# Side-chain swaps in a minibinder directed at a thermonuclease family protein

A threonine in a loop rich in asparagine lay at the centre of the binding site studied here, beside hydrophobic residues on nearby strands. The target was a thermonuclease family protein from Hyphomicrobiales, possibly one domain of it, and the binder was a 64-residue miniprotein. Every structure and binding outcome described below came from computational prediction, not from measurement.

Target sequence: MINRVHTVPGILMVCGFVVFPNLTFSQELTGTVTAVIDGDTIAMNELRIRLCGIDAPEDGKTGAHEAQRFLELAARGKLARCIPVGGGSVCDTRSDVTNNGRVVAQCFVDGEDMADMLTREGLACDWPKFSGGAYDQAKCSIE

Starting binder: QPLPGESVEEFAERLREAIRNNPKKGSAAKLKELDDIIEQLVEALDSGNRQAAEYFLQAFQRVL

In silico complex, binder last:
Amino acid sequence: MINRVHTVPGILMVCGFVVFPNLTFSQELTGTVTAVIDGDTIAMNELRIRLCGIDAPEDGKTGAHEAQRFLELAARGKLARCIPVGGGSVCDTRSDVTNNGRVVAQCFVDGEDMADMLTREGLACDWPKFSGGAYDQAKCSIE
Amino acid sequence: QPLPGESVEEFAERLREAIRNNPKKGSAAKLKELDDIIEQLVEALDSGNRQAAEYFLQAFQRVL
């Protein structure tokens, strides 16, 4: 038996388990998409949000402008709903919660998953390490 | 979770001290991630963006 009671301010300690009541919940984020930064990154609520589980071409690569333009037409100026990793996204338990100062999330516009739209159009690759195969209809996959 | 009267810069330094005093040494990648989170937390607090500040504070606690 290795259970220890720890006294830590702001943290509930129960029977040898450390319970952080807010670590498994991230609130859904809703707001207007104010910019599309590139083919897998949007701006909403003054946050940069990276779409989880896919990879779009980097700036200067073939397809980068097409991916960004498609996402602009689909989402810019519209109300979006984003599920951060840890909050019930398809990337939960596989993806980090941040990436280069960006929120990592699954985002929807008009009831459509943005990453799903990009992969169906051939504008982004599935990244199964993080998506768990959620976008396996993509024409390409990362590793 | 700045203290009463604590500036955003003082709060950020307190978080950086928590990283330096953490007995579990992190990898270079983890330390960079924590620094990126602090930068975003500072920006959110300076702009009054409570939702962003709460998100990045939770992210800091998870990564630390």

The binder met the target with its second and third helices. On helix 2, Glu33 and Ile37 touched that central threonine, Thr98, while Gln40 rested against the target's Gly101. Helix 3 presented Gln51, Ala52, Tyr55, Phe56 and Arg62 to a surface that included the target's Leu29, Leu47, Pro84, Val97 and Val103. Each mutant carried two binder swaps and was compared with the running best, initially the starting design.

## 1. Ile37His and Tyr55Phe

The binder bearing Ile37His and Tyr55Phe was predicted to engage the target less tightly than the running best, and was set aside. Ile37 had lain against the target's Thr98, while Tyr55 had touched Pro84 and Val103 and hydrogen-bonded to the Val97 backbone. A polar imidazole may have suited Thr98 poorly, or the lost hydroxyl may have mattered. The mutant had no reliable pose from which to judge.

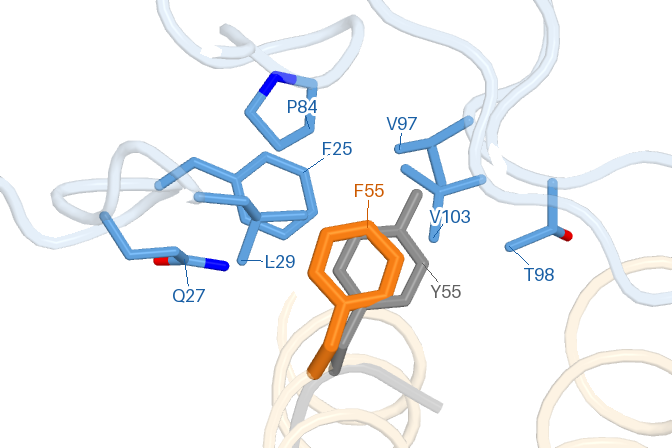
Tyr55Phe near the target's Pro84, Val97, Thr98 and Val103, with the old side chain in gray, the new one in orange and target residues in blue. Each close-up shows one of several predicted models, with close polar atoms joined by dashes; the text counts only contacts that most of the models share.

## 2. Tyr55Phe and Arg62Lys

Under Tyr55Phe and Arg62Lys, the modelled interface became neither stronger nor weaker, so the starting design stayed. Phe55 gave up the backbone hydrogen bond but added contact with the target's Val97 and Thr98. Lys62 lay against Val97 as arginine had, and the binder's Gln51 gained a hydrogen bond to the target's Thr30 backbone. Phenylalanine was thus tolerated here, which cast suspicion on His37 in the first mutant.

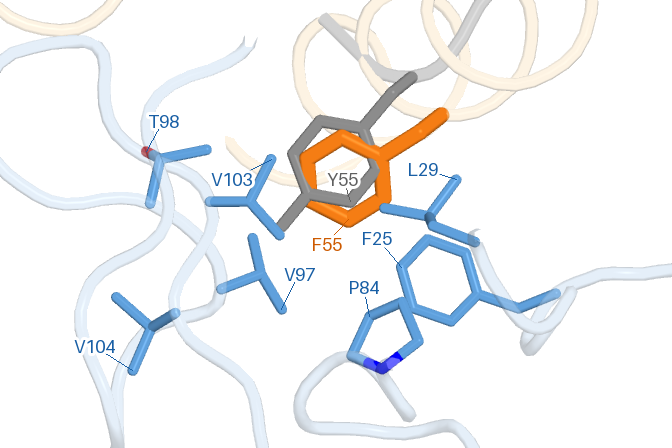
Tyr55Phe beside the target's Leu29, Pro84, Val97, Thr98 and Val103.

## 3. Gln40Gly and Phe56Asn

Relative to the running best, Gln40Gly with Phe56Asn weakened the predicted association, and neither was kept. Gln40 had touched the target's Gly101, and Phe56 had covered Leu47, Thr98 and Val103. No dependable pose emerged, but both swaps removed interface bulk. Asparagine is a poor substitute for a ring on a hydrophobic surface, and glycine tends to destabilise helices.

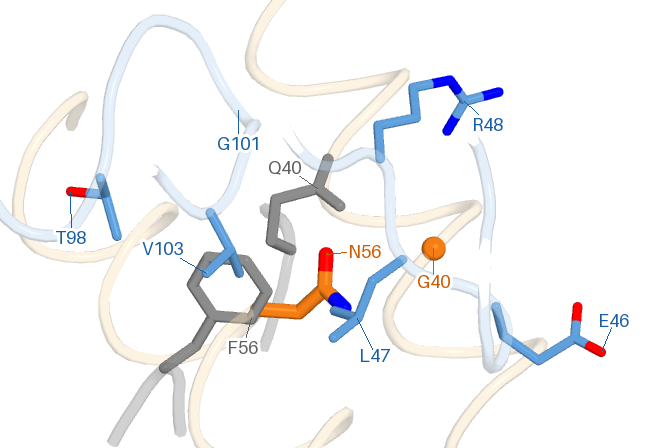
Phe56Asn and Gln40Gly near the target's Leu47, Thr98, Gly101 and Val103.

## 4. Glu33Val and Gln51Tyr

Glu33Val with Gln51Tyr was a predicted loss for binding and was dropped. Glu33 had hydrogen-bonded to the target's Thr98, although it sat near the like-charged Asp96, and Gln51 had touched Leu29. Valine removed the possible repulsion but also the hydrogen bond, while tyrosine demanded more room. The mutant could not be placed with confidence, leaving either cause possible.

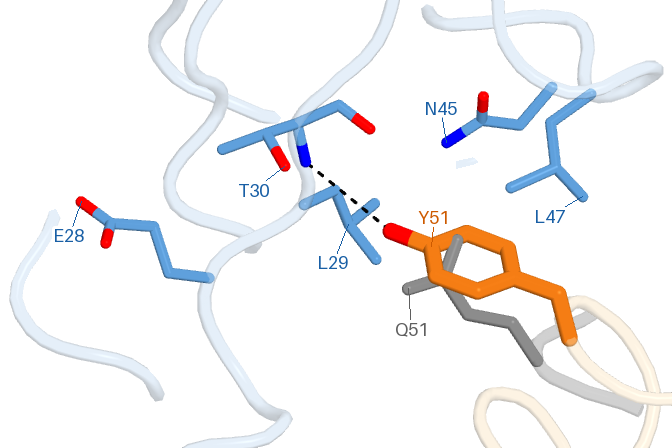
Gln51Tyr near the target's Glu28, Leu29 and Thr30.

## 5. Lys32Leu and Asp36Glu

Lys32Leu with Asp36Glu was predicted to reduce affinity, and the starting design remained. Both original residues had only grazed the target's Asn100, with Asp36 also brushing Gly101. A hydrophobic leucine or a longer acid may have suited this polar loop edge badly, but the pose was uncertain and such faint contacts did not explain the result.

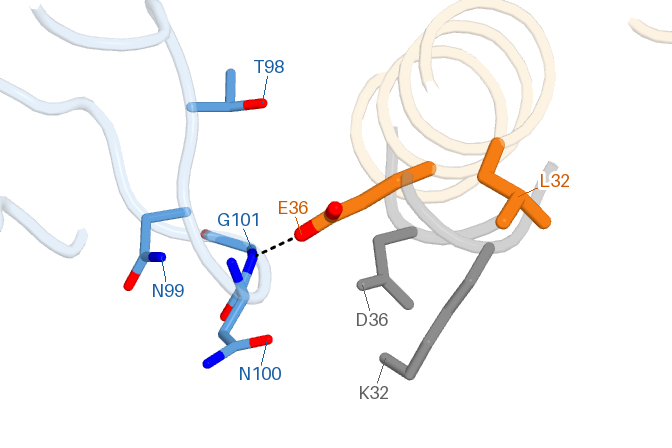
Asp36Glu and Lys32Leu near the target's Asn99, Asn100 and Gly101.

## 6. Asp36Asn and Val63Arg

The binder bearing Asp36Asn and Val63Arg was predicted to engage the target more tightly and became the running best. Asn36 settled against the target's Asn100, whereas position 63 made no consistent contact before or after. The binder's Glu33 drew in against Thr98 and Asn99, hydrogen-bonded to the Asn99 backbone and no longer lay close to Asp96. Removing a negative charge may have helped helix 2 approach the loop, although the swaps were not tested separately.

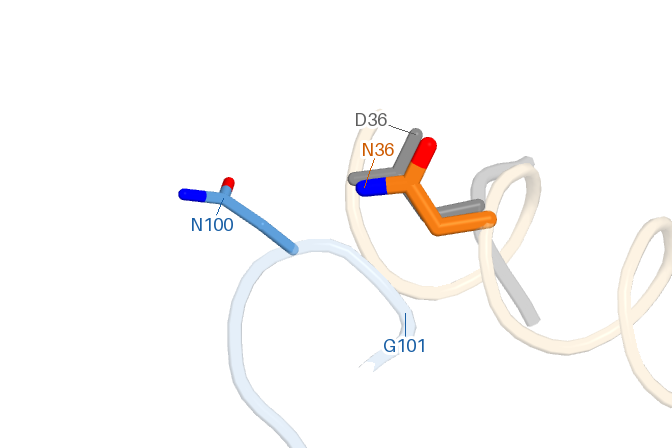
Asp36Asn beside the target's Asn100 and Gly101.

## 7. Glu33Thr and Arg63Lys

Under Glu33Thr and Arg63Lys, the predicted interface became much weaker, and both were discarded. In the running best, Glu33 hydrogen-bonded to the target's Thr98 and to the backbone from Asn99 to Gly101. The mutant lacked a reliable pose, but a short, uncharged threonine could hardly have reproduced this network. Arg63 had no stable partner, making its conservative swap the less likely cause.

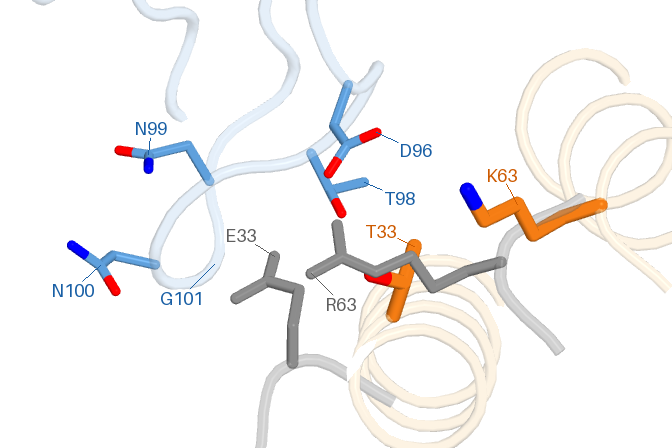
Glu33Thr and Arg63Lys near the target loop from Asp96 to Gly101.

## 8. Ala59Arg and Arg62Phe

Relative to the running best, Ala59Arg with Arg62Phe weakened the modelled association and was not retained. Ala59 had skimmed the target's Val97 and Thr98, and Arg62 had rested on Val97. Arginine may have been too large for the space above the alanine, but without a trustworthy pose the phenylalanine could not be excluded as the cause.

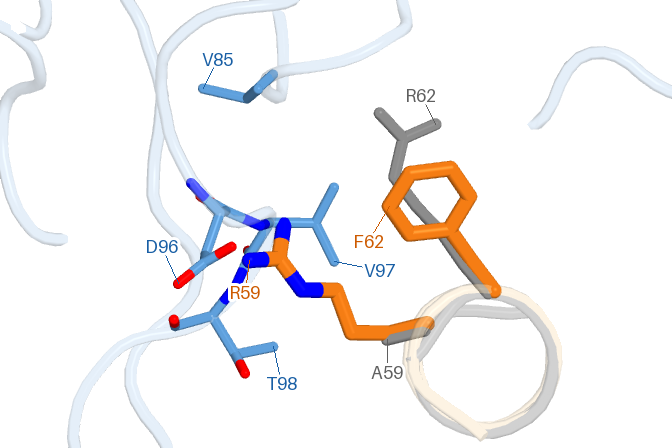
Ala59Arg and Arg62Phe, with the mutant laid onto the earlier design's pose, near the target's Asp96, Val97 and Thr98.

## 9. Tyr55Phe and Arg62Gln

Tyr55Phe with Arg62Gln was a large predicted gain for binding, and both entered the running best. Phe55 again exchanged its hydrogen bond for wider contact, spanning the target's Pro84, Val97, Thr98 and Val103, while the binder's Phe56 lost touch with Val103. Position 62 moved from Val97 to the target's Phe25. Because Tyr55Phe had been neutral alongside Lys62 in the starting design, the gain may have depended on the uncharged glutamine or on the swaps adopted since.

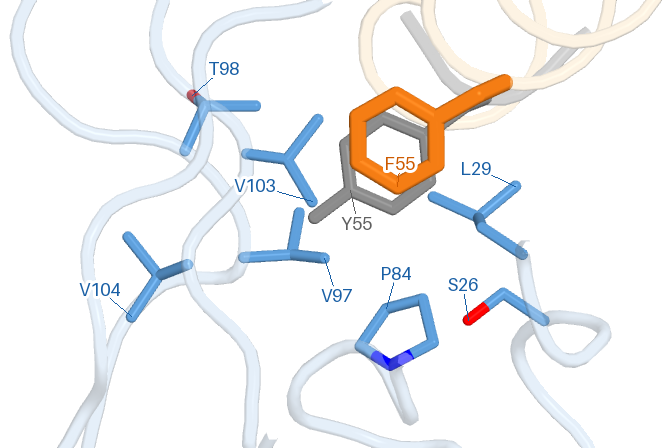
Tyr55Phe among the target's Pro84, Val97, Thr98 and Val103.

## 10. Glu43Lys and Phe56Tyr

Glu43Lys with Phe56Tyr was predicted to enhance affinity, and this mutant became the running best. Tyr56 kept the ring against the target's Leu47, lost contact with Thr98 and gained a hydrogen bond to the Gly101 backbone. Tyrosine plausibly suited this boundary between hydrophobic strand and polar loop. Position 43 had no regular partner either way, although its charge reversal could have contributed indirectly.

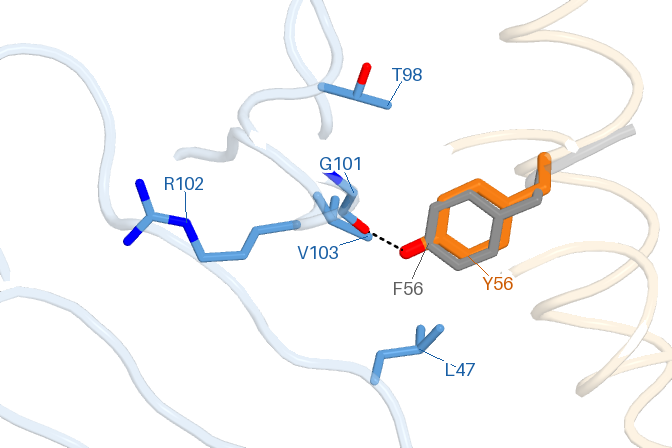
Phe56Tyr beside the target's Leu47, Thr98 and Gly101.

## 11. Ile37Val and Gln40Glu

The binder bearing Ile37Val and Gln40Glu was predicted to engage the target about as tightly as the running best, which stayed in place. Val37 still touched the target's Thr98, and Glu40 retained contact with Gly101 while forming a salt bridge with Arg48. That bridge may have repaid little beyond the cost of shedding water, or been offset by the smaller valine.

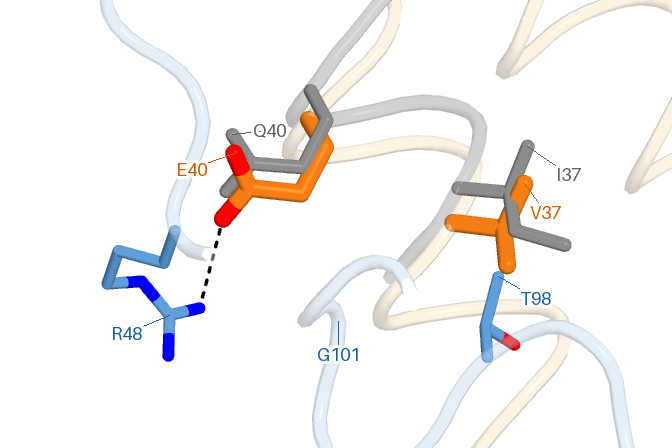
Gln40Glu and Ile37Val beside the target's Arg48, Thr98 and Gly101.

## 12. Phe55Ile and Gln62Arg

Under Phe55Ile and Gln62Arg, the modelled interface became far weaker, and neither was adopted. In the running best, Phe55 reached the target's Phe25 and Leu29 as well as Pro84, Val97, Thr98 and Val103. Ile55 touched only Leu29 and Leu47, while Arg62 kept Phe25 and regained Val97. The binder shifted, losing the hydrogen bonds from its Gln51 to Thr30 and its Tyr56 to Gly101, and new bonds elsewhere did not compensate. A branched aliphatic side chain apparently could not stand in for the flat ring.

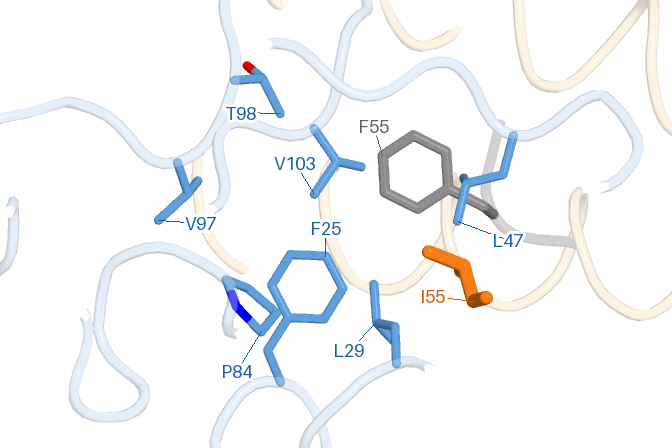
Phe55Ile near the target's Phe25, Leu29, Leu47, Pro84 and Val103.

## 13. Ala59Leu and Arg63Met

Relative to the running best, Ala59Leu with Arg63Met greatly weakened the predicted association and was rejected. Ala59 had lightly touched the target's Phe25, Val97 and Thr98, and Arg63 by now formed a salt bridge with Asp96. Methionine could not supply that charge, and leucine, like arginine earlier, may have crowded position 59. No convincing pose was available to distinguish these effects.

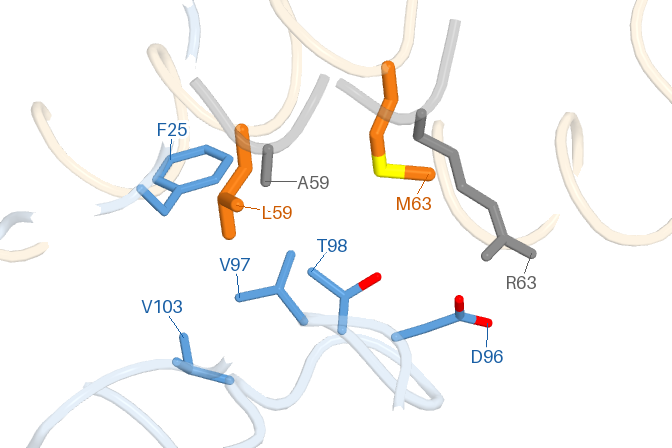
Ala59Leu and Arg63Met near the target's Phe25, Asp96, Val97 and Thr98.

## 14. Glu33Lys and Tyr56Leu

Glu33Lys with Tyr56Leu was a large predicted loss for binding, leaving the running best unchanged. Glu33 had bonded to the target's Thr98 and the following loop backbone, and Tyr56 had joined Leu47 contact to a hydrogen bond with Gly101. The mutant's placement was unreliable, but lysine cannot accept hydrogen bonds as a carboxylate does, and leucine has neither ring nor hydroxyl.

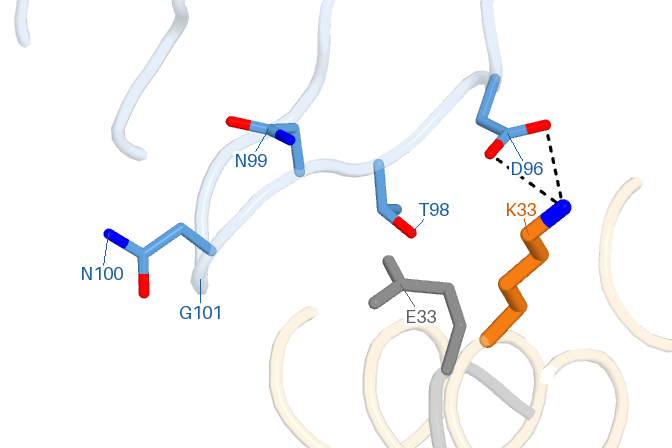
Glu33Lys near the target's Asp96, Thr98, Asn99, Asn100 and Gly101.

## 15. Asn36Lys and Gln51Glu

Asn36Lys with Gln51Glu was predicted to reduce affinity sharply and was not carried forward. Lys36 still met the target's Asn100, and Glu51 still touched Leu29. However, the hydrogen bond from position 51 to the Thr30 backbone disappeared, as did the contact between the binder's Phe55 and Leu29. Glutamate lacks glutamine's hydrogen-bond donor, which may explain part of the loss, although the new charge at position 36 could also have mattered.

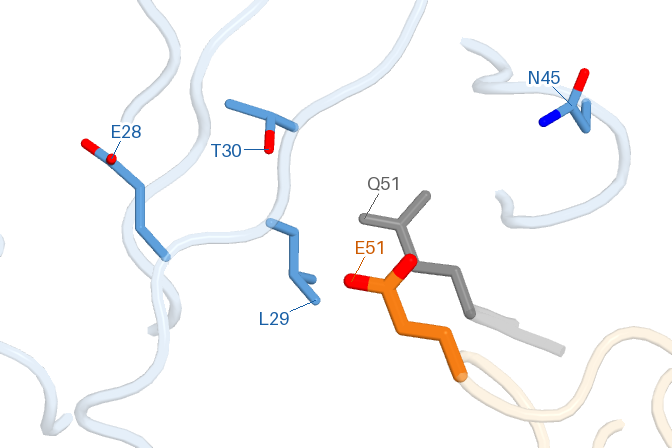
Gln51Glu beside the target's Glu28, Leu29 and Thr30.

## 16. Asn36Thr and Tyr56Phe

The binder bearing Asn36Thr and Tyr56Phe was predicted to engage the target far less tightly than the running best, and was set aside. Thr36 only brushed the target's Asn100 and Gly101, and the binder's Glu33 lost its close side-on contact with Asn100. Phe56 kept Leu47 and regained Thr98 but could not hydrogen-bond to Gly101. Both swaps seemed to loosen the hold on the same loop.

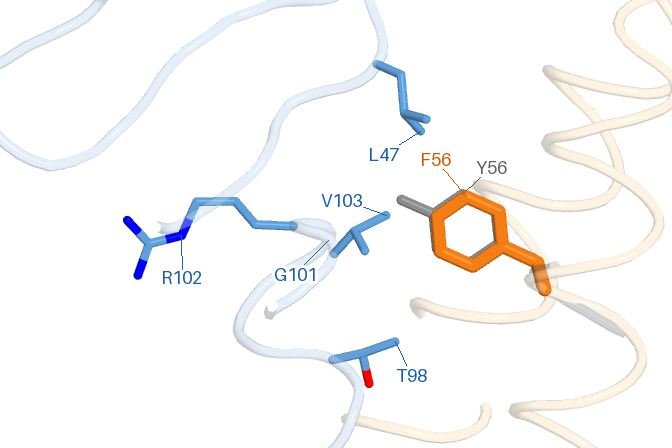
Tyr56Phe beside the target's Leu47, Thr98 and Gly101.

## 17. Phe55Tyr and Gln61Lys

Under Phe55Tyr and Gln61Lys, the predicted interface became much weaker, so the running best was retained. Tyr55 recovered its hydrogen bond to the target's Val97 backbone and kept Phe25, Pro84 and Val103, but lost its close fit against Leu29, Val97 and Thr98. Position 61 had no lasting contact in either form. In this background, broad ring contact therefore seemed worth more than the hydroxyl, although an indirect effect of lysine remained possible.

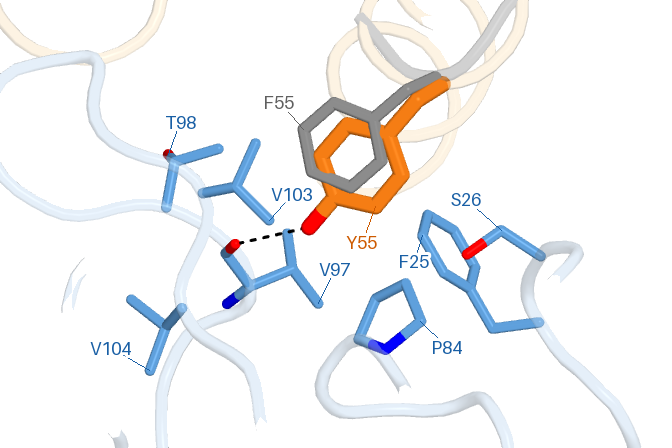
Phe55Tyr among the target's Phe25, Pro84, Val97, Thr98 and Val103.

## 18. Glu33Asp and Ile37Thr

Relative to the running best, Glu33Asp with Ile37Thr greatly weakened the modelled association and was discarded. Asp33 preserved the glutamate's loop contacts, but Thr37 merely grazed the target's Thr98 and Gly101. The binder's Gln51 lost Leu29 and Thr30, and its Phe55 lost Thr98, despite new contacts elsewhere with Phe25, Glu46 and Arg48. The shorter acid may have held the loop only by displacing helix 3, or the polar threonine may have supported Thr98 poorly.

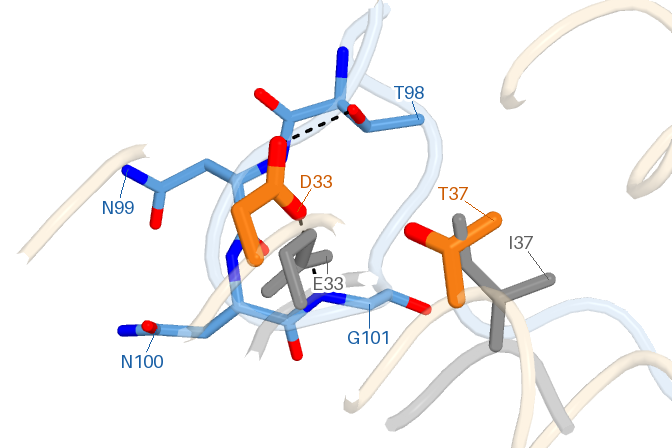
Glu33Asp and Ile37Thr beside the target's Thr98, Asn99, Asn100 and Gly101.

## The best design and the preferences of the target

The best design overall was mutant 10, carrying Asp36Asn, Glu43Lys, Tyr55Phe, Phe56Tyr, Arg62Gln and Val63Arg. It was predicted to bind far better than the starting design, and its interface was modelled with confidence.

Final binder: QPLPGESVEEFAERLREAIRNNPKKGSAAKLKELDNIIEQLVKALDSGNRQAAEFYLQAFQQRL

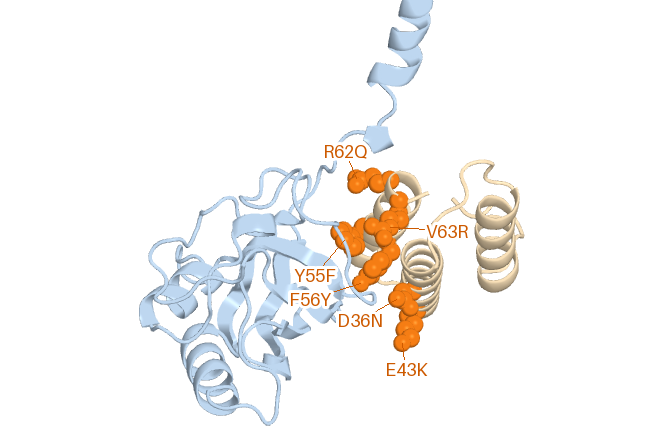
The final complex, with the target in pale blue, the binder in pale orange and the side chains that differ from the start as orange spheres.

Because swaps came in pairs, preferences at single positions remained inferences. On helix 2, the predictions favored a glutamate at 33 to hydrogen-bond with the target loop from Thr98 to Gly101, a neutral asparagine at 36 against Asn100, and an aliphatic residue at 37 against Thr98. Position 40 appeared to accept glutamine or glutamate.

On helix 3, they favored phenylalanine at 55 across the hydrophobic patch around the target's Pro84 and Val103, and tyrosine at 56 to link Leu47 with the Gly101 backbone. Glutamine suited 51, beside Leu29 and Thr30, and 62, beside Phe25, while arginine at 63 paired with Asp96. The predictions argued against shortening or reversing the charge of Glu33, polar residues at 37, charge at 36 or 51, bulk at 59, and the loss of either aromatic ring at 55 and 56.